# Shaping a minibinder against riboflavin kinase

The target is riboflavin kinase from Rikenellaceae, the enzyme that phosphorylates riboflavin to make FMN.

Target sequence: MIIIKGAVIKGQQLGRRMGFPTANIDAHDKRVDNGVYRSMVRIGTECYRAMTNVGLRPSVDGRTRLLEAHIFDFDRDIYGETIQVELLDKIRDEQKFSSIEELQRQLQRDAELCRQ

Starting binder, 64 residues: MSRAERILFEALEAVEEYLERGELEEFFRKFEKKVDFEENPSALTSLPSQILLALYREYKREEQ

In silico complex, binder last:
């Protein structure tokens, strides 16, 4: 169980295009393995189930690690707000995808697992 | 940072504007740099990186 607290940074619109908008937190200084996790997100007094990807992206300084939480039953812009993400279980390691359809199907399966 | 990683970084920085305009195909056409994502970017696993790489593969397939 790992708890990550941080301010939501401006994200990329690509996840939104896939139907999986995310609240993103910089995790470069956190000891957490990459992968997809069943998770919980706390925003003030609210708590939501979530699917969270932890992965590397390129940055001006080389690479940075992002925590990207897709919060279920949630449709509010929280850019700049501080949130707490509790990573519960890793449901899979990172995967390489050959098509958008393959990636989208996998994200849908991940979401089904993480809602439980 | 490898050449492929630098190209991906530049692509991720630029793509937002094109997506807002619904012009993703134009985005790929305008990025003249050759991108071979198979050699290096597999270490880059954030959701935006994975999506852009998958979209790029789709674009390349349709180009041929």
């Amino acid at each position: 169980m790992i708890i990550i607290k941080g301010a939501v940074i401006k994200g990329q619109q690509l996840g939104r295009r896939m139907g999986f908008p995310t609240a993103n937190i910089d995790a470069h200084d956190k000891r957490v393995d990459n992968g997809v996790y069943r998770s919980m997100v706390r925003i003030g007094t609210e708590c939501y189930r979530a699917m969270t990807n932890v992965g590397l992206r390129p940055s001006v300084d080389g690479r940075t690690r992002l925590l990207e939480a897709h919060i279920f039953d949630f449709d509010r812009d929280i850019y700049g707000e501080t949130i707490q993400v509790e990573l519960l279980d890793k449901i899979r390691d990172e995967q390489k995808f050959s098509s958008i359809e393959e990636l989208q199907r996998q994200l849908q399966r991940d979401a089904e697992l993480c809602r439980q | 940072m490898s050449r492929a990683e630098r190209i991906l970084f530049e692509a991720l920085e630029a793509v937002e504007e094109y997506l807002e305009r619904g012009e993703l195909e134009e985005f790929f056409r305008k990025f003249e740099k050759k991108v071979d994502f198979e050699e290096n970017p597999s270490a880059l696993t954030s959701l935006p990186s994975q999506i852009l790489l998958a979209l790029y593969r789709e674009y390349k397939r349709e180009e041929q």

The site includes a strand running from Asn53 to Ser59 and helical patches around Leu14 and Ile100. The binder meets these with helix 1, helix 4 and a loop whose backbone pairs with target Leu56. All structures and outcomes here are computed, and none is measured. Each step modifies the template, meaning the best design so far.

## Helix 1 and the strand-pairing loop

Step 1 puts tyrosine in place of Leu12 and proline in place of Leu19, and the modelled interface deteriorates. Leu12 rests on target Pro58, and Leu19 on target Gln13 and Leu14. The variant cannot be placed reliably; proline may disrupt helix 1, or tyrosine may be too bulky.

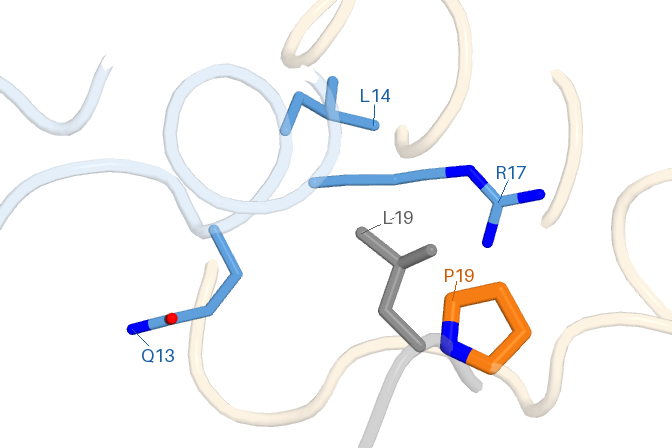
Proline (orange) in place of Leu19 (gray), overlaid on the template pose beside target Gln13, Leu14 and Arg17 (blue). Here and below, any dashes link polar atoms that lie close in one sampled model; some don't hold up in repeat predictions, and the text doesn't count them.

In step 2, with valine in place of Thr45 and asparagine in place of Ala54, the modelled interaction gets weaker. Thr45 hydrogen-bonds to the target's Leu56 backbone through a hydroxyl that valine lacks, while Ala54 touches the nonpolar target Ile100. Either mismatch could matter, but no dependable pose emerges.

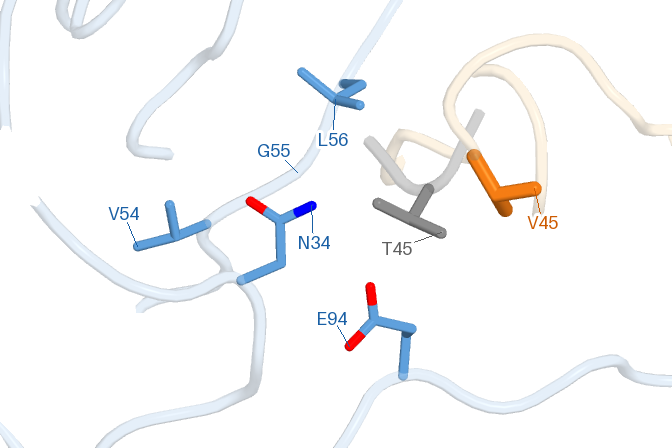
Valine in place of Thr45, overlaid on the template pose near target Leu56 and Glu94.

Step 3 brings aspartate in place of Glu16 and phenylalanine in place of Leu44, and the modelled interface improves greatly. Asp16 keeps the hydrogen bond to the target's Gln13 backbone. Phe44 meets target Leu56, Arg57, Pro58 and Arg63, as leucine does, but its ring may cover them more fully. Binder Leu12 also gains a backbone hydrogen bond to target Gln12, and binder Leu53 reaches target Lys96. Neither substitution can claim the gain alone, and both enter the template.

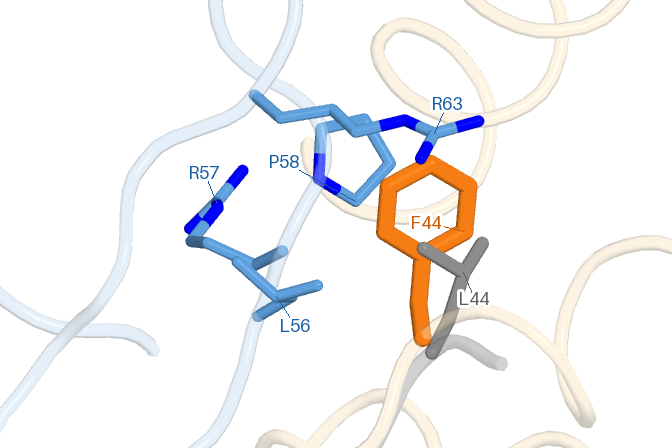
Phenylalanine in place of Leu44, with target Leu56, Arg57, Pro58 and Arg63.

Step 4, valine in place of Leu12 and lysine in place of Leu55, is strongly disfavored by the calculation. The leucines lie against target Pro58 and Ile100, respectively. The new arrangement is uncertain, but shortening one and charging the other plausibly spoils hydrophobic packing.

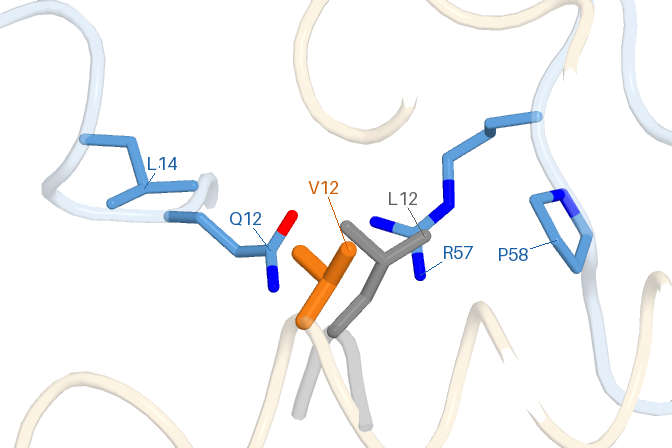
Valine in place of Leu12, overlaid on the template pose near target Gln12 and Pro58.

## Helix 4 and the loop before it

With asparagine in place of Met1 and methionine in place of binder Arg57, step 5 weakens the modelled interaction. Asn1 loses hold of target Gly62. Met57 still touches target Ser98 but cannot donate arginine's hydrogen bond to the target's Phe97 backbone, a possible part of the cost.

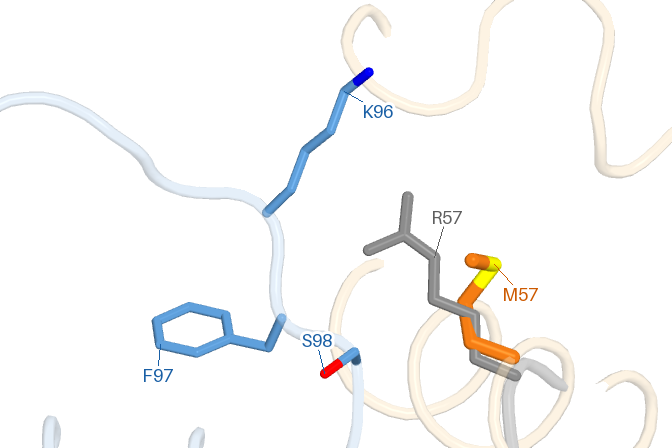
Methionine in place of binder Arg57, with target Lys96, Phe97 and Ser98.

Step 6 sets leucine in place of Phe44 and serine in place of Thr45, and the modelled interface deteriorates sharply. Ser45 keeps threonine's contacts and adds a hydrogen bond to target Glu94. Leu44 no longer reaches target Leu56, which suggests that losing the ring is the problem.

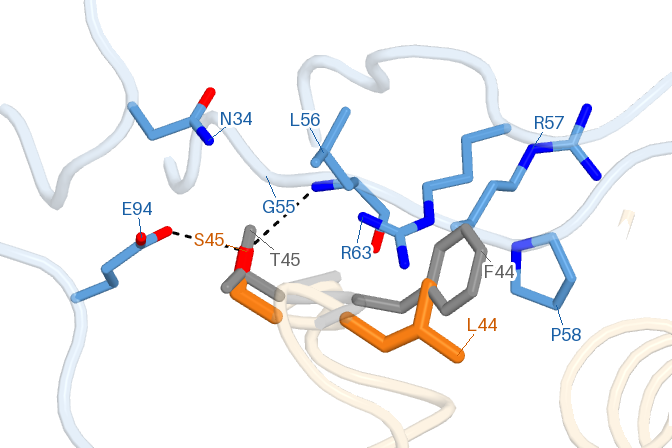
Serine in place of Thr45 and leucine in place of Phe44, near target Leu56, Pro58 and Glu94.

In step 7, phenylalanine in place of Ile51 and glutamine in place of Ala54 make the modelled interaction much weaker. Phe51 leaves target Leu103 and reaches Gly15, Phe20 and His70, while Gln54 trades target Ser99 and Ile100 for Met18. The binder shifts, perhaps to accommodate the larger side chains.

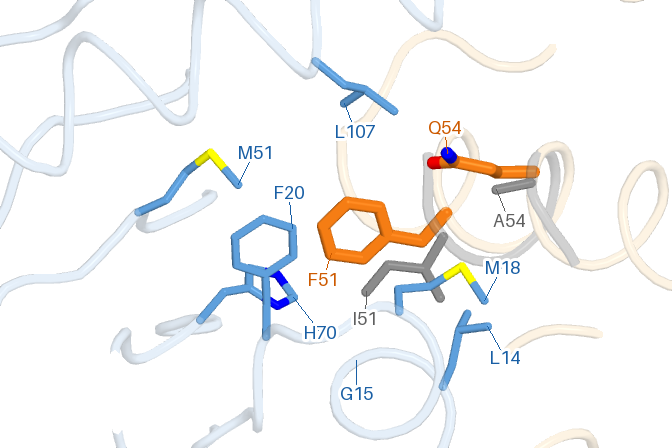
Phenylalanine in place of Ile51 and glutamine in place of Ala54, with the template overlaid on the new pose near target Met18, Phe20 and His70.

Step 8 uses methionine in place of Phe44 and glutamate in place of Ala54, a pair the calculation heavily disfavors. Met44 keeps the ring's partners, though a flexible chain may fit them less snugly. Glu54 adds target Phe97 to Ser99 and Ile100, probably an uncomfortable setting for a charge.

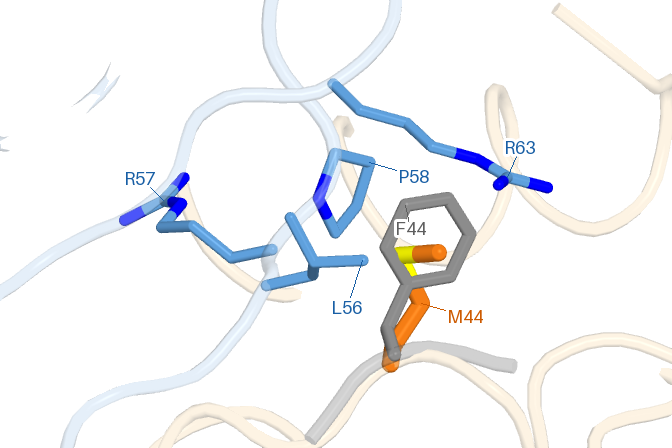
Methionine in place of Phe44, with target Leu56, Arg57, Pro58 and Arg63.

## The helices flanking the loop

Step 9 has alanine in place of Asp16 and isoleucine in place of Leu19, and the modelled interaction gets far weaker. Ile19 still touches target Arg17. Ala16 only grazes target Gln13 and loses the hydrogen bond to its backbone, the likelier cause.

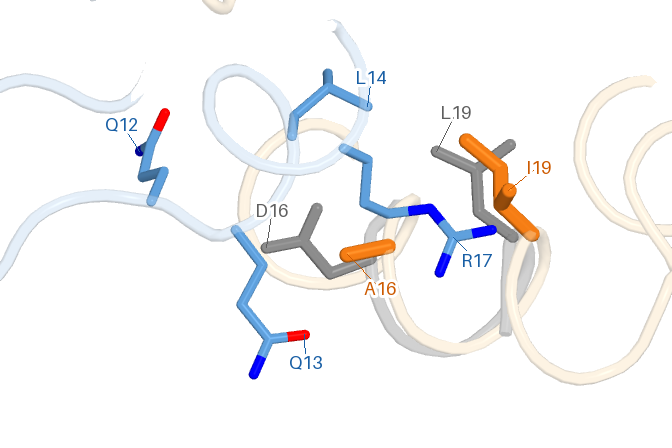
Alanine in place of Asp16 and isoleucine in place of Leu19, near target Gln13 and Arg17.

With tyrosine in place of Phe9 and leucine in place of Phe44, step 10 is disfavored by the calculation. Tyr9 retains target Pro58, Ser59 and Val60. Leu44 keeps only target Pro58, and neighboring Thr45 loses its backbone hydrogen bond to target Asn53, suggesting a less securely seated loop.

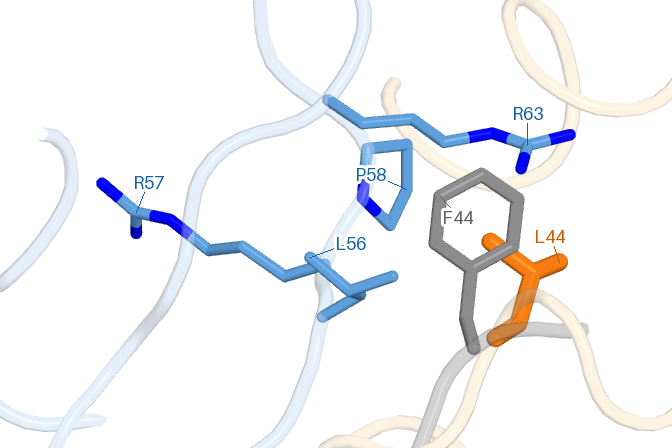
Leucine in place of Phe44, with target Leu56, Arg57, Pro58 and Arg63.

Step 11 introduces glutamate in place of Gln50 and methionine in place of Ile51, and the modelled interface deteriorates markedly. Met51 keeps target Leu14, Met18 and Leu103 and adds Gly15, while position 50 only brushes the target before and after. These contacts do not explain so large a loss.

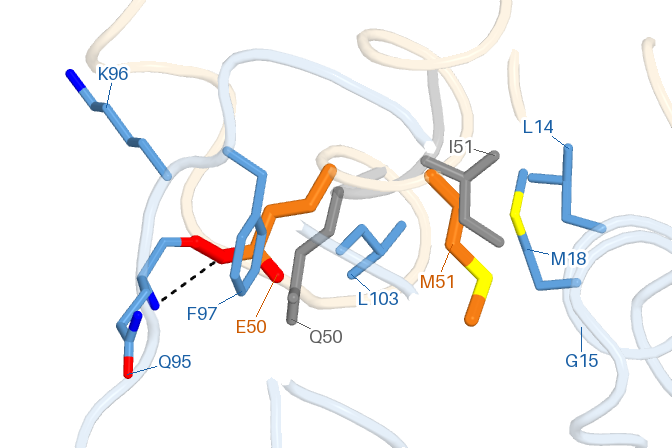
Methionine in place of Ile51 and glutamate in place of Gln50, near target Met18, Phe97 and Leu103.

In step 12, threonine in place of Asp16 and asparagine in place of Leu47 greatly weaken the modelled interaction. In the template, Asp16 hydrogen-bonds to target Gln13, and the Leu47 backbone to target Glu68. Asparagine could supply that backbone bond too, but without a trustworthy pose the cause stays open.

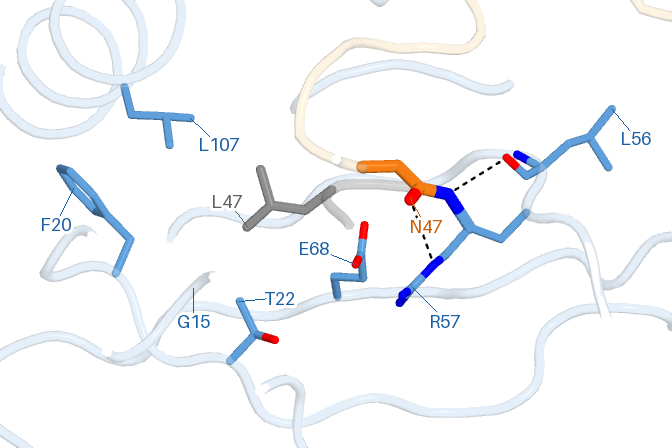
Asparagine in place of Leu47, near target Phe20, Glu68 and Leu107.

## The target strand and its surroundings

Step 13, glutamate in place of Asp16 and isoleucine in place of Phe44, is strongly disfavored by the calculation. Glu16 touches target Gln13 without hydrogen-bonding, although it makes that bond in the starting design. Ile44 loses target Leu56. Both losses may contribute.

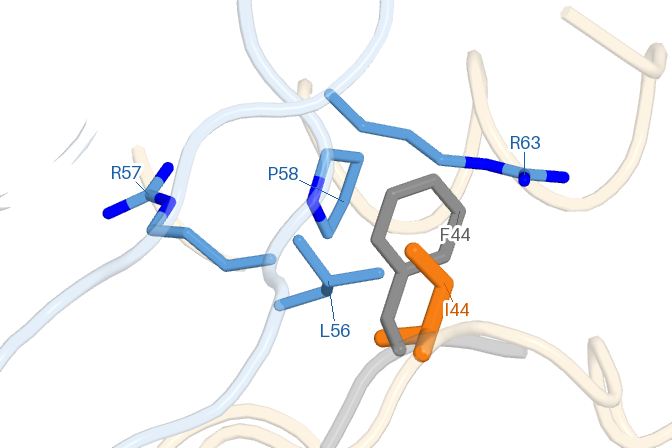
Isoleucine in place of Phe44, with target Leu56, Arg57, Pro58 and Arg63.

Step 14 puts serine in place of both Pro41 and Thr45, and the modelled interaction gets much stronger. Pro41 has no steady target partner, whereas Ser41 brushes target Lys96, which now also hydrogen-bonds to the binder's Phe44 backbone. The hydroxyl at position 45 switches from the target's Leu56 backbone to Glu94, with the main-chain pairing intact. Since Ser45 also appears in the disfavored step 6, any benefit from it may depend on its neighbors, and removing proline may let the loop settle. Both serines join the template.

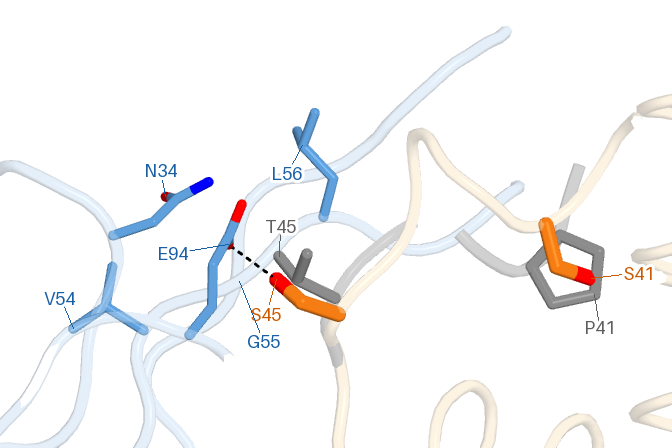
Serine in place of Thr45 and Pro41, with target Gly55, Leu56 and Glu94.

With serine in place of Asp16 and tryptophan in place of Ala43 in step 15, the modelled interface deteriorates severely. In this template Asp16 forms a salt bridge with target Arg17, and Ala43 lightly touches target Leu56 and Arg63. The variant's placement is unreliable; lost charge and crowding are both plausible reasons.

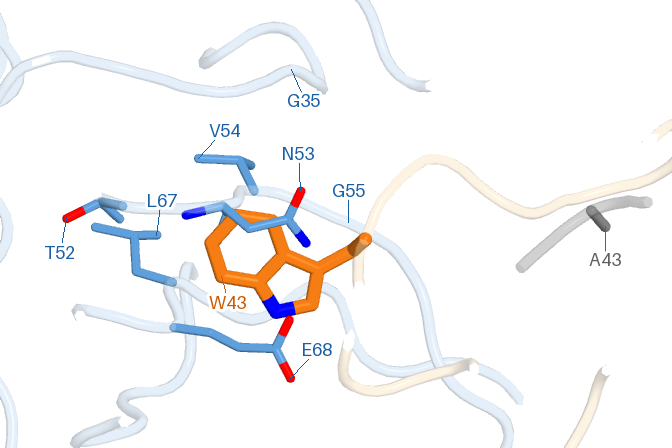
Tryptophan in place of Ala43, overlaid on the template pose near target Asn53, Val54 and Glu68.

Step 16, leucine in place of Phe9 and asparagine in place of Pro48, leaves the modelled interaction essentially unchanged. Leu9 still covers target Pro58, Ser59 and Val60, while position 48 moves from target Gln12 to Leu14. The template stays as it is.

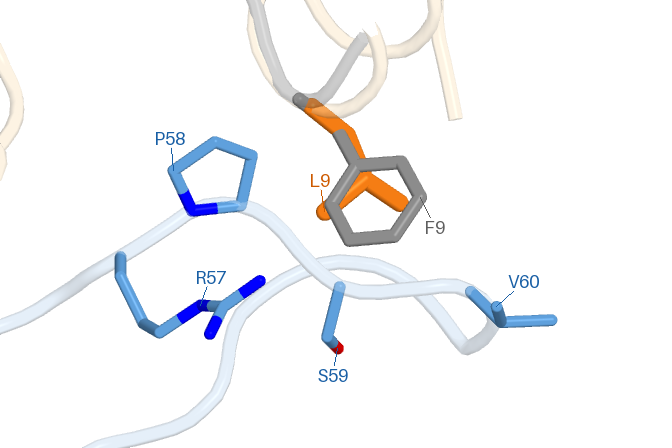
Leucine in place of Phe9, near target Pro58, Ser59 and Val60.

## The whole interface

The best design comes from step 14. It carries Asp16, Ser41, Phe44 and Ser45, and the calculation favors it far above the start.

Final sequence: MSRAERILFEALEAVDEYLERGELEEFFRKFEKKVDFEENSSAFSSLPSQILLALYREYKREEQ

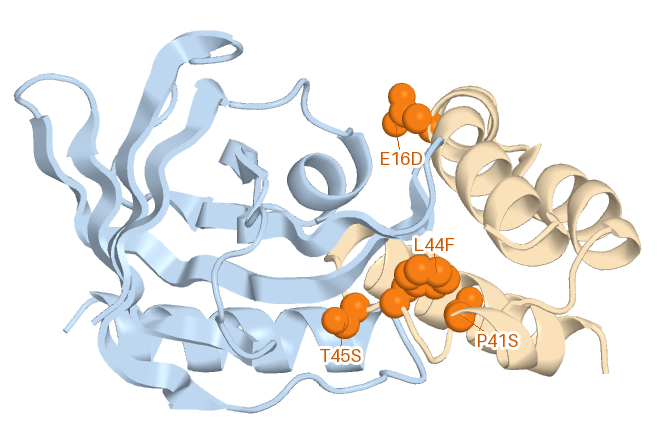
The final complex, with the target pale blue, the binder pale orange and the substituted side chains as orange spheres.

The predictions favor a binder loop whose backbone pairs with target Leu56 at positions 45 and 46. They prefer phenylalanine at 44, against target Leu56 to Pro58 and Arg63, accompanied by serines at 41 and 45, the latter reaching target Glu94. On helix 1, they favor aspartate at 16, facing target Gln13 and Arg17, and hydrophobic residues at 9 and 12 over target Pro58, though 9 apparently need not be aromatic. On helix 4, the favored design keeps nonpolar Leu47, Ile51 and Leu55, a small Ala54, and Arg57 as a donor to the target's Phe97 backbone.

The calculations argue against proline within helix 1, nonaromatic residues at 44, uncharged residues at 16, added bulk at 43, 51 or 54, and new charges at 50, 54 or 55. Because every substitution comes paired with another, each single-position preference remains an inference.